User: The target is a DUF1905 domain-containing protein from Actinomycetota: MEHEFEFDAQLRLWDARKSDSWTFADLPTSVADEIADLAEGVARGFGSVRVEVTIGTSTWRTSIFPGATTYVLPVKAAVRRAQGVEAGDVARVRLGLVDV

The starting binder is a nanobody: DVQLVESGGGLVQPGGSLRLSCAASGFTFRIFIMGWFRQAPGKEREFIGAIHVFRGGPFYAVSEWGRFTISRDNSKNTLYLQMNSLRPEDTAVYYCAALVMNDNDDDDFSGYWGQGTLVTVSS

Co-folded model of the target and the binder:
């Protein structure tokens, strides 16, 4: 059975000092807690977890990374261009665990 | 294009302390995460914890480490691991690692490893 989550997340710059910095979304802490439990034993380097993500019409595979408070999700440029979103926007995220 | 060099390993008695250092050089502005791993004899390499270079404080593997603290000196591109109350079970090769984001913002990351520094905890 596939584990899927759906939530709203604000897109944020990785380095707010740079306008061309990478963009990430923070997962809600409740979602992060569930994922941490499910990913026990399958986490990869730095505690990362492979996921399949959908924003609007874009679906792609990537990794989420643990942080001090929650997981962070990279949102690559191709997806942001396709969906017309940028840092500061809120996106509806659908996220499923891969190989869990 | 990122090089990592660990130092500070050695022989220490149980209950002792060591501070490991990891100096990063090269394209350090692209480092997303730096962290520490260890590999004890006969065991798989184990994640200890890491820090996001521009965001927040350190985070640790799910197990409570309590005795280990990760910090980073941004001015020197140096990651630290402070280890206190060391036990024989902490004997391992300790590795610094970095995850580096590539130019094209394509969620393509490259991993870099140091050579490791040996920590031996023995009476």
């Amino acid at each position: 059975m596939e584990h899927e989550f759906e939530f709203d997340a604000q897109l944020r710059l990785w380095d707010a000092r740079k306008s061309d910095s990478w963009t990430f979304a923070d997962l809600p802490t409740s979602v992060a807690d569930e994922i941490a439990d499910l990913a026990e034993g399958v986490a990869r380097g730095f505690g990362s977890v492979r996921v399949e993500v959908t924003i609007g019409t874009s679906t792609w595979r990537t990794s989420i990374f643990p942080g001090a408070t929650t997981y962070v999700l990279p949102v690559k440029a191709a997806v942001r261009r396709a969906q017309g979103v940028e840092a500061g926007d809120v996106a509806r995220v659908r996220l499923g665990l891969v190989d869990v | 294009d990122v090089q990592l060099v660990e130092s500070g390993g050695g022989l220490v008695q149980p209950g002792g302390s060591l501070r490991l250092s990891c100096a990063a050089s090269g394209f350090t502005f692209r480092i997303f995460i730096m962290g520490w791993f260890r590999q004890a004899p006969g065991k798989e390499r184990e994640f200890i914890g890491a820090i996001h270079v521009f965001r927040g404080g350190p985070f640790y593997a799910v197990s409570e480490w309590g005795r280990f603290t990760i910090s980073r000196d941004n001015s020197k591109n140096t990651l630290y691991l402070q280890m206190n109350s060391l036990r024989p079970e902490d004997t391992a090769v300790y590795y610094c690692a970095a995850l580096v984001m590539n130019d094209n913002d394509d969620d393509d990351f490259s991993g870099y490893w140091g050579q490791g520094t040996l920590v031996t905890v023995s009476s």

Where do they meet?

Reply: All structures and binding outcomes here are computed predictions, not experimental results. Numbering runs sequentially along each chain, without an antibody scheme.

Target Phe46 lies against binder Ile33, Phe37, Phe47, Ala50, Ala97 and Leu99. Among the nanobody's binding loops, CDR1 meets target Trp14, Phe24 and Phe65, CDR2 covers Trp14, Pro66 and Gly67, and CDR3 reaches Trp22, Pro74, Lys76 and Arg80.

User: Is complex formation favoured by methionine in place of binder Asn102 and isoleucine in place of Asp105?

Reply: It is predicted to be disfavoured, so the starting design stays. In CDR3, Asp105 meets target Trp22, hydrogen-bonds backbone to backbone with Ala77 and forms a salt bridge with Arg80. Isoleucine only grazes target Lys76, and neither residue at 102 makes steady contact. The lost aspartate contacts are a plausible cause.

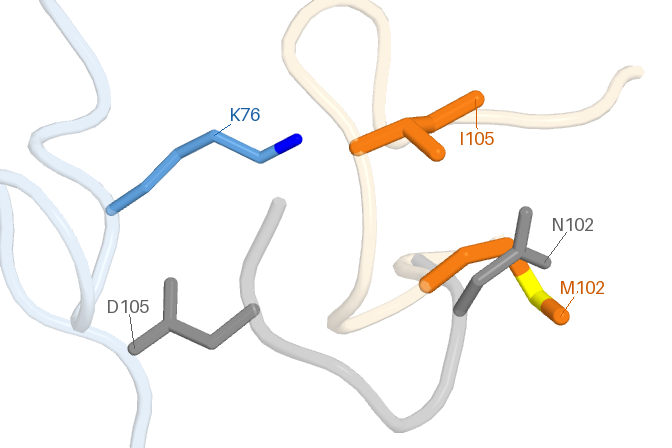
Ile105 and Met102 near target Lys76, with the old binder overlaid on the new pose, old side chains gray, new ones orange and target residues blue. Only one of the repeated predictions is pictured each time, with dashes for its possible hydrogen bonds; the description keeps to bonds found in a majority of the models.

User: Would tyrosine in place of Met101 and arginine in place of Asp105 disrupt binding?

Reply: No, predicted binding improves, and this becomes the best design so far. Tyr101 in CDR3 keeps methionine's contacts with target Trp22 and Phe24 and adds Pro74, a good partner for an aromatic ring. Arg105 only brushes target Lys76, but binder Asp103 now meets Trp22 and Lys76, perhaps compensating for the missing Asp105.

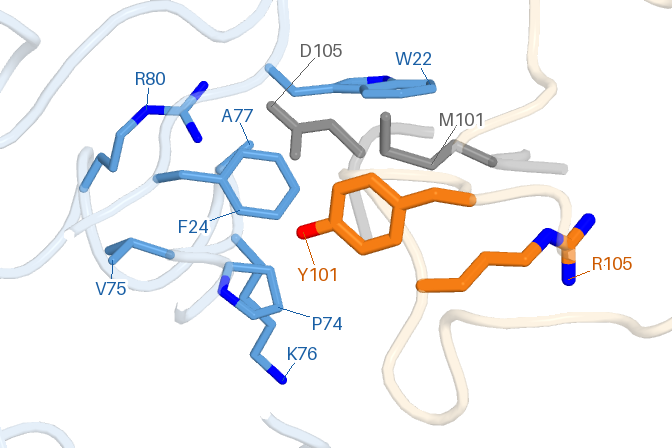
Tyr101 and Arg105 with target Trp22, Phe24, Pro74 and Lys76.

User: Is binding stronger or weaker with isoleucine in place of Phe59, phenylalanine in place of Tyr101 and serine in place of Asp108?

Reply: Weaker than the best design so far, the prediction says. Phe101 touches more of the target, but the pose shifts and binder Phe32 leaves target Trp14, Trp22 and Phe65. Ile59 trades target Gly67 for Gly47, and Ser108 loses a hydrogen bond to target Thr62. Local gains apparently fail to cover these losses.

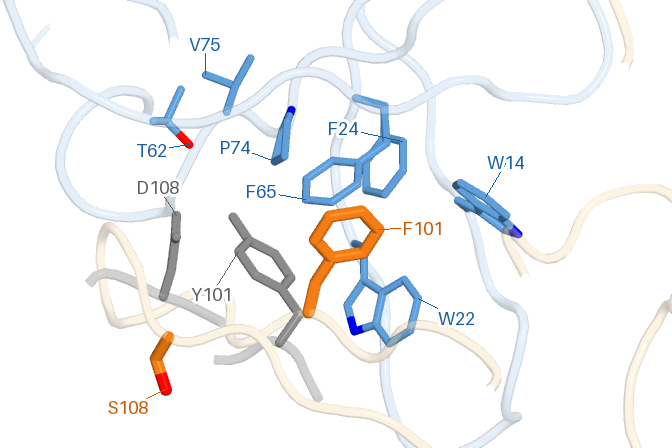
Phe101 and Ser108 with target Trp14, Trp22, Phe24 and Thr62.

User: True or false: lysine in place of Arg55 and aspartate in place of Tyr101 would cost some binding.

Reply: True, and the predicted loss is large. Arg55 in CDR2 rests on target Trp14 and pairs with Asp26, whereas lysine hardly reaches Trp14. Asp101 keeps target Trp22 but loses Phe24 and Pro74. A short, charged side chain probably suits this hydrophobic patch poorly.

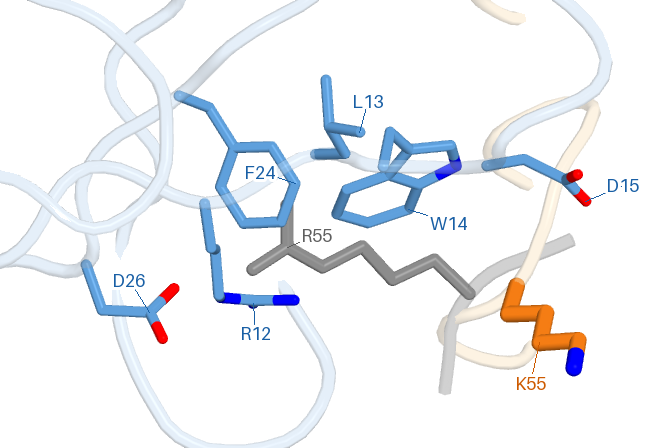
Lys55 with target Arg12, Trp14 and Asp26.

User: Is it favourable to put lysine in place of Arg55, valine in place of Asn104 and tyrosine in place of Asp106?

Reply: No, it is predicted to be highly unfavourable. The mutations remove Arg55, the light touch of Asn104 on target Ala77, and the charge that pairs Asp106 with target Lys76. The variant cannot be placed reliably, so its contacts offer no explanation.

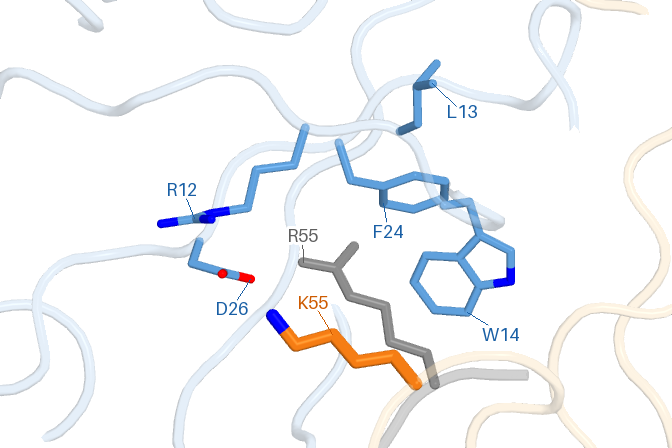
Lys55, overlaid on the earlier design's pose, with target Arg12, Trp14 and Asp26.

User: Do threonine in place of Tyr101 and lysine in place of Asp108 favour or disfavour the complex?

Reply: They disfavour it in the model. The small threonine reaches target Trp22 but not Phe24 or Pro74, and Lys108 gives up the hydrogen bond to target Thr62. Binder Asp103 also loses contacts, with Arg105 taking over its backbone bond to target Ala77.

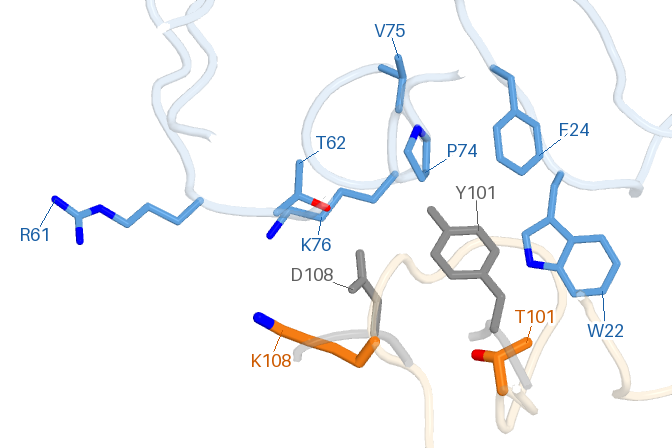
Thr101 and Lys108 with target Trp22, Phe24, Thr62 and Pro74.

User: Would binding suffer with isoleucine in place of Phe54, tyrosine in place of Gly57 and threonine in place of Val100?

Reply: No, it is expected to strengthen, and all three mutations carry forward. In CDR2, Ile54 settles against target Trp14 and Asp15, which phenylalanine only skims. Tyr57 lays a ring against target Gly67 and Ala68, where glycine has no side chain to offer. Position 100 makes no steady contact either way. Closer CDR2 packing may explain the gain, even though Arg55 loses its salt bridge to target Asp26.

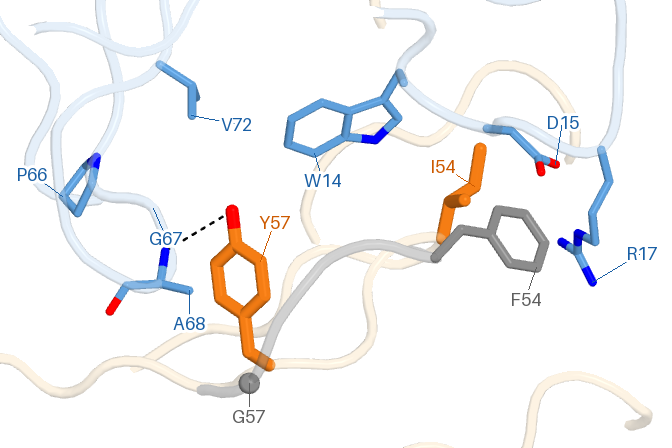
Ile54 and Tyr57 with target Trp14, Asp15, Gly67 and Ala68.

User: Stronger or weaker: leucine in place of both Tyr57 and Phe59?

Reply: Neither; predicted binding is about equal, and the best design so far stands. Leu57 keeps target Ala68 but loses Gly67, while Leu59 still meets target Pro66. This edge seems able to manage without aromatic rings.

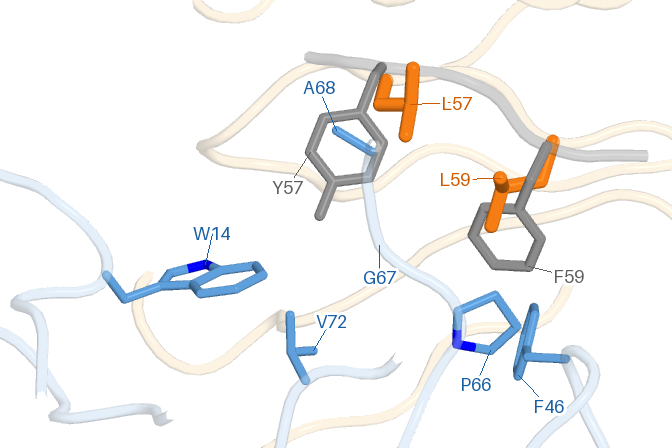
Leu57 and Leu59 with target Pro66, Gly67 and Ala68.

User: True or false: binding drops with tryptophan in place of Ile33, lysine in place of Arg55 and isoleucine in place of Tyr57.

Reply: True, modelled binding drops sharply. Despite its size, Trp33 in CDR1 keeps only target Phe46 and loses Phe65. Lys55 forfeits arginine's packing and its hydrogen bonds to the target backbone at Leu13 and Trp14, yet remains near the positive Arg12. Ile57 scarcely reaches target Ala68. Any of these could contribute.

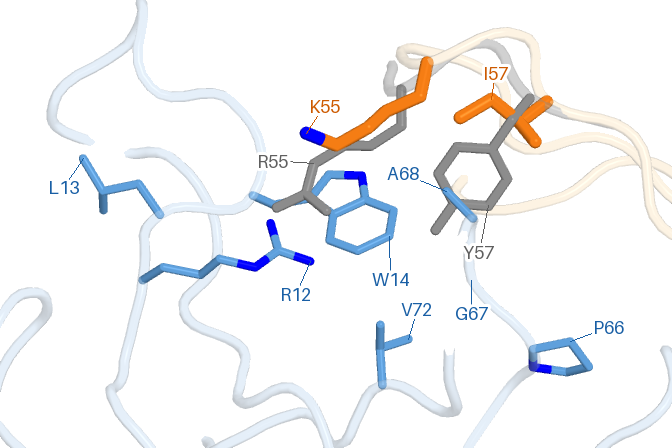
Lys55 and Ile57 with target Arg12, Leu13, Trp14 and Ala68.

User: Could you say whether methionine in place of Leu99 and phenylalanine in place of Tyr101 are favourable?

Reply: They are unfavourable in the prediction. Met99 meets target Phe46 and Phe65 as leucine does, but binder Ile33 loses Phe65, and Phe101 loses target Phe24. Even conservative mutations seem able to unsettle this packing, though the round does not isolate tyrosine's hydroxyl.

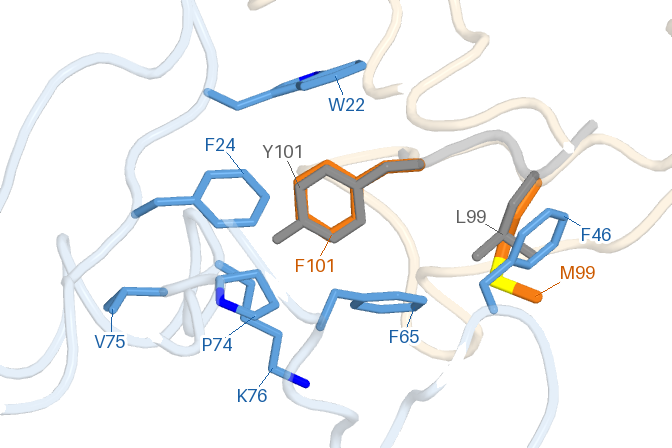
Met99 and Phe101 with target Trp22, Phe24, Phe46 and Phe65.

User: Is the complex favoured by valine in place of Tyr57 and glycine in place of Asp103?

Reply: It is computed to be disfavoured. Asp103 in CDR3 lies against target Trp22, Lys76 and Ala77, hydrogen-bonds to Ala77 and forms a salt bridge with Arg80. Glycine retains only the bond between backbones, suggesting that the acidic side chain matters. Val57 also loses target Gly67.

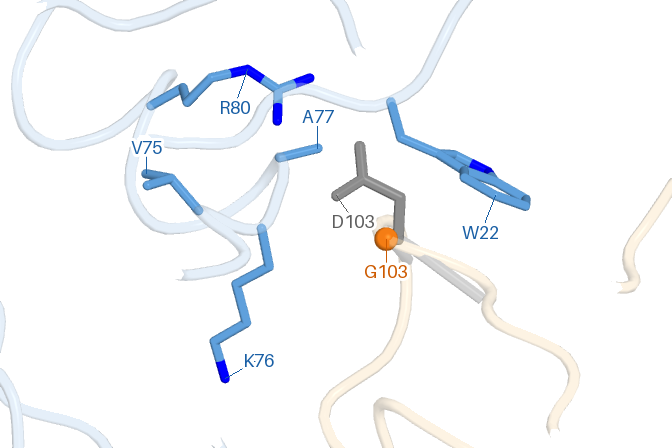
Gly103 with target Trp22, Lys76, Ala77 and Arg80.

User: Would aspartate in place of Arg55 and phenylalanine in place of Tyr101 disrupt binding?

Reply: Yes, predicted binding falls. An acid might seem a better neighbour for target Arg12, but Asp55 makes no salt bridge, loses the hydrogen bonds to the target backbone and only grazes Trp14. Phe101 again lets go of target Phe24.

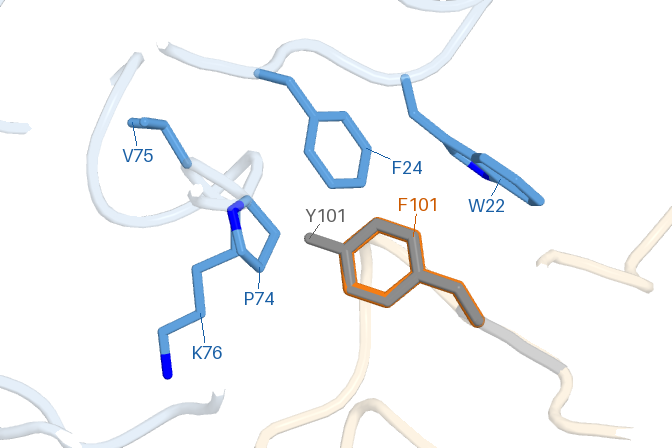
Phe101 with target Trp22, Phe24 and Pro74.

User: Pick the word for binding with arginine in place of Ile54 and leucine in place of Tyr101: stronger or weaker?

Reply: Much weaker, as modelled. Arg54 keeps target Trp14 but loses Asp15. Leu101 gains a backbone hydrogen bond to target Trp22 but misses Pro74, and binder Asp106 loses its salt bridge to target Lys76. These changes only partly explain so large a drop.

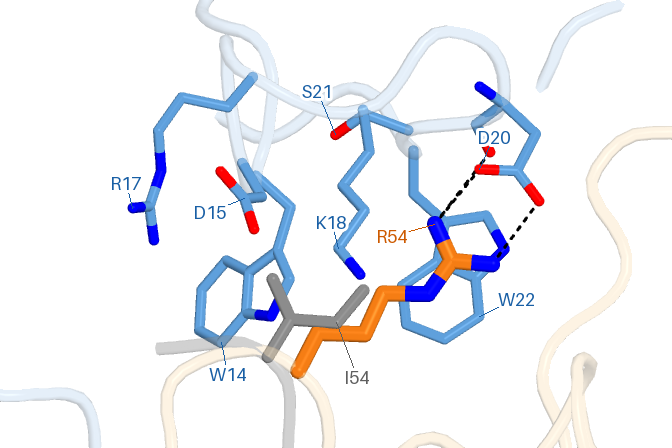
Arg54 with target Trp14, Asp15, Arg17 and Lys18.

User: True or false: aspartate in place of Phe29, serine in place of Arg55 and proline in place of Tyr101 would cost binding.

Reply: True, with a large predicted loss. Asp29 in CDR1 gains a salt bridge to target Lys18, but Ser55 has no steady contact and Pro101 keeps only target Trp22. Proline restricts the backbone, which may be why binder Asp103 loses its hydrogen bonds to target Ala77.

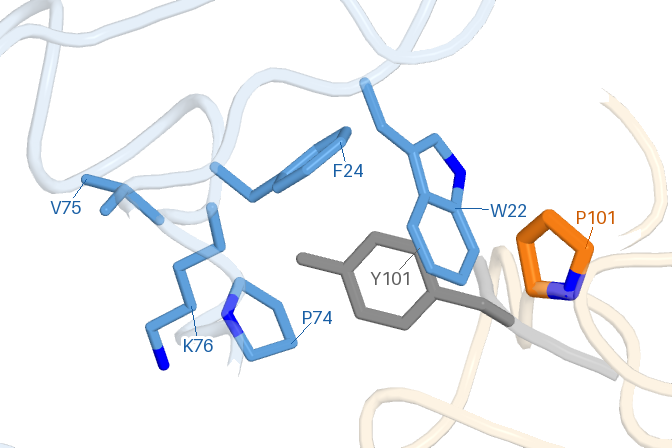
Pro101 with target Trp22, Phe24 and Pro74.

User: Are methionine in place of Tyr101 and glutamate in place of Asp103 favourable changes?

Reply: No, the pair is predicted to be unfavourable. Each new residue touches only target Trp22. Glutamate preserves the charge but loses the bonds to target Ala77 and Arg80, so side-chain length probably matters here too.

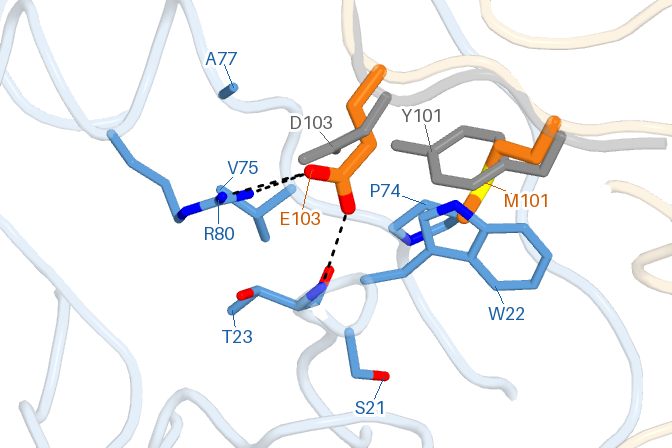
Met101 and Glu103 with target Trp22, Pro74, Ala77 and Arg80.

User: Is complex formation favoured or disfavoured by asparagine in place of Arg30 and proline in place of Tyr101?

Reply: Strongly disfavoured, by prediction. Position 30 skims target Trp22 either way. Pro101 loses target Phe24 and Pro74, while binder Phe32 comes away from Trp22 and Phe24, making proline the likelier cause.

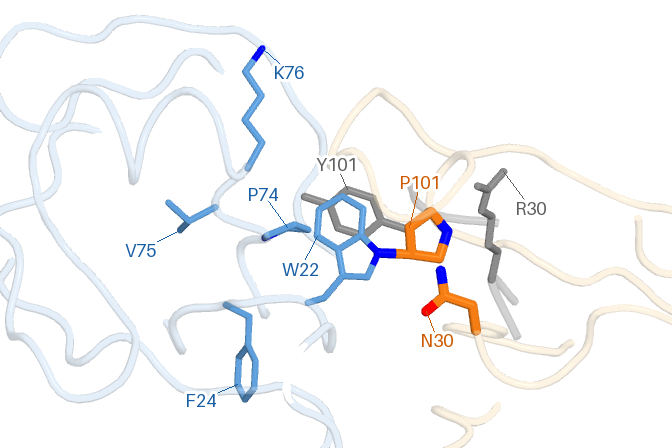
Asn30 and Pro101 with target Trp22, Phe24 and Pro74.

User: Would leucine in place of Ile33 and glutamate in place of Met34 disrupt binding?

Reply: No, they enhance predicted binding, and both are kept. In CDR1, Leu33 meets target Phe46 and Phe65 as isoleucine does, and position 34 still only brushes Phe46. Binder Arg30 now rests on target Trp22, though near the like-charged Lys18. The contacts do not clearly explain the gain.

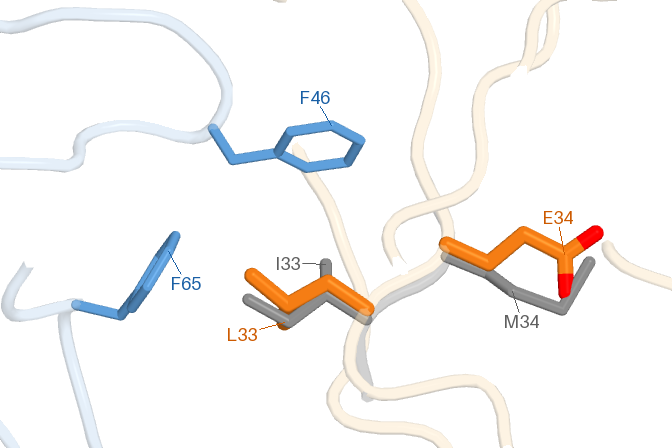
Leu33 and Glu34 with target Phe46 and Phe65.

User: Which design is best overall?

Reply: This one, predicted to bind far better than the start, with a confidently modelled interface: DVQLVESGGGLVQPGGSLRLSCAASGFTFRIFLEGWFRQAPGKEREFIGAIHVIRGYPFYAVSEWGRFTISRDNSKNTLYLQMNSLRPEDTAVYYCAALTYNDNRDDDFSGYWGQGTLVTVSS

It carries Leu33, Glu34, Ile54, Tyr57, Thr100, Tyr101 and Arg105. They arrive in groups, so none earns credit alone.

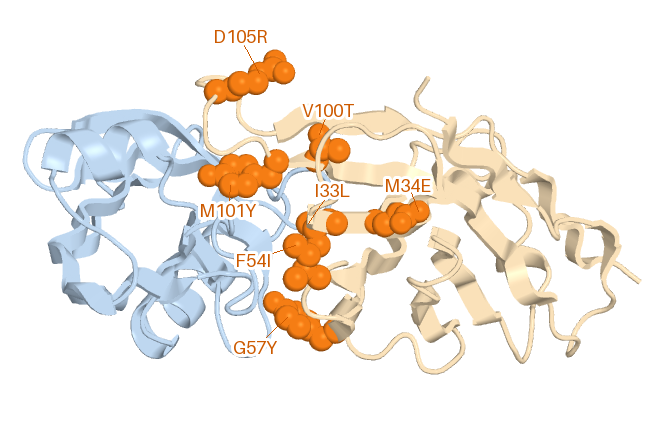
The whole final complex, with the target pale blue, the binder pale orange and side chains that differ from the start as orange spheres.

User: What does this target want from a binder?

Reply: The predictions favour hydrophobic cover for its aromatic residues. Binder Leu33, Phe37, Phe47, Ala50, Ala97 and Leu99 surround target Phe46, while binder Phe32 and Phe109 meet Phe65. Tyrosine is favoured at binder position 101, spanning target Trp22, Phe24 and Pro74.

In CDR2, they favour Ile54 and Arg55 against target Trp14, with arginine also bonding to its backbone. Binder positions 57 and 59 suit aromatic residues, though a pair of leucines does about as well. In CDR3, they favour aspartates at 103, 106 and 108, facing target Arg80, Lys76 and Thr62 respectively.

They argue against replacing binder Arg55, Tyr101 or Asp103, even with similar residues. Every variant that does so fares worse, although always alongside other mutations.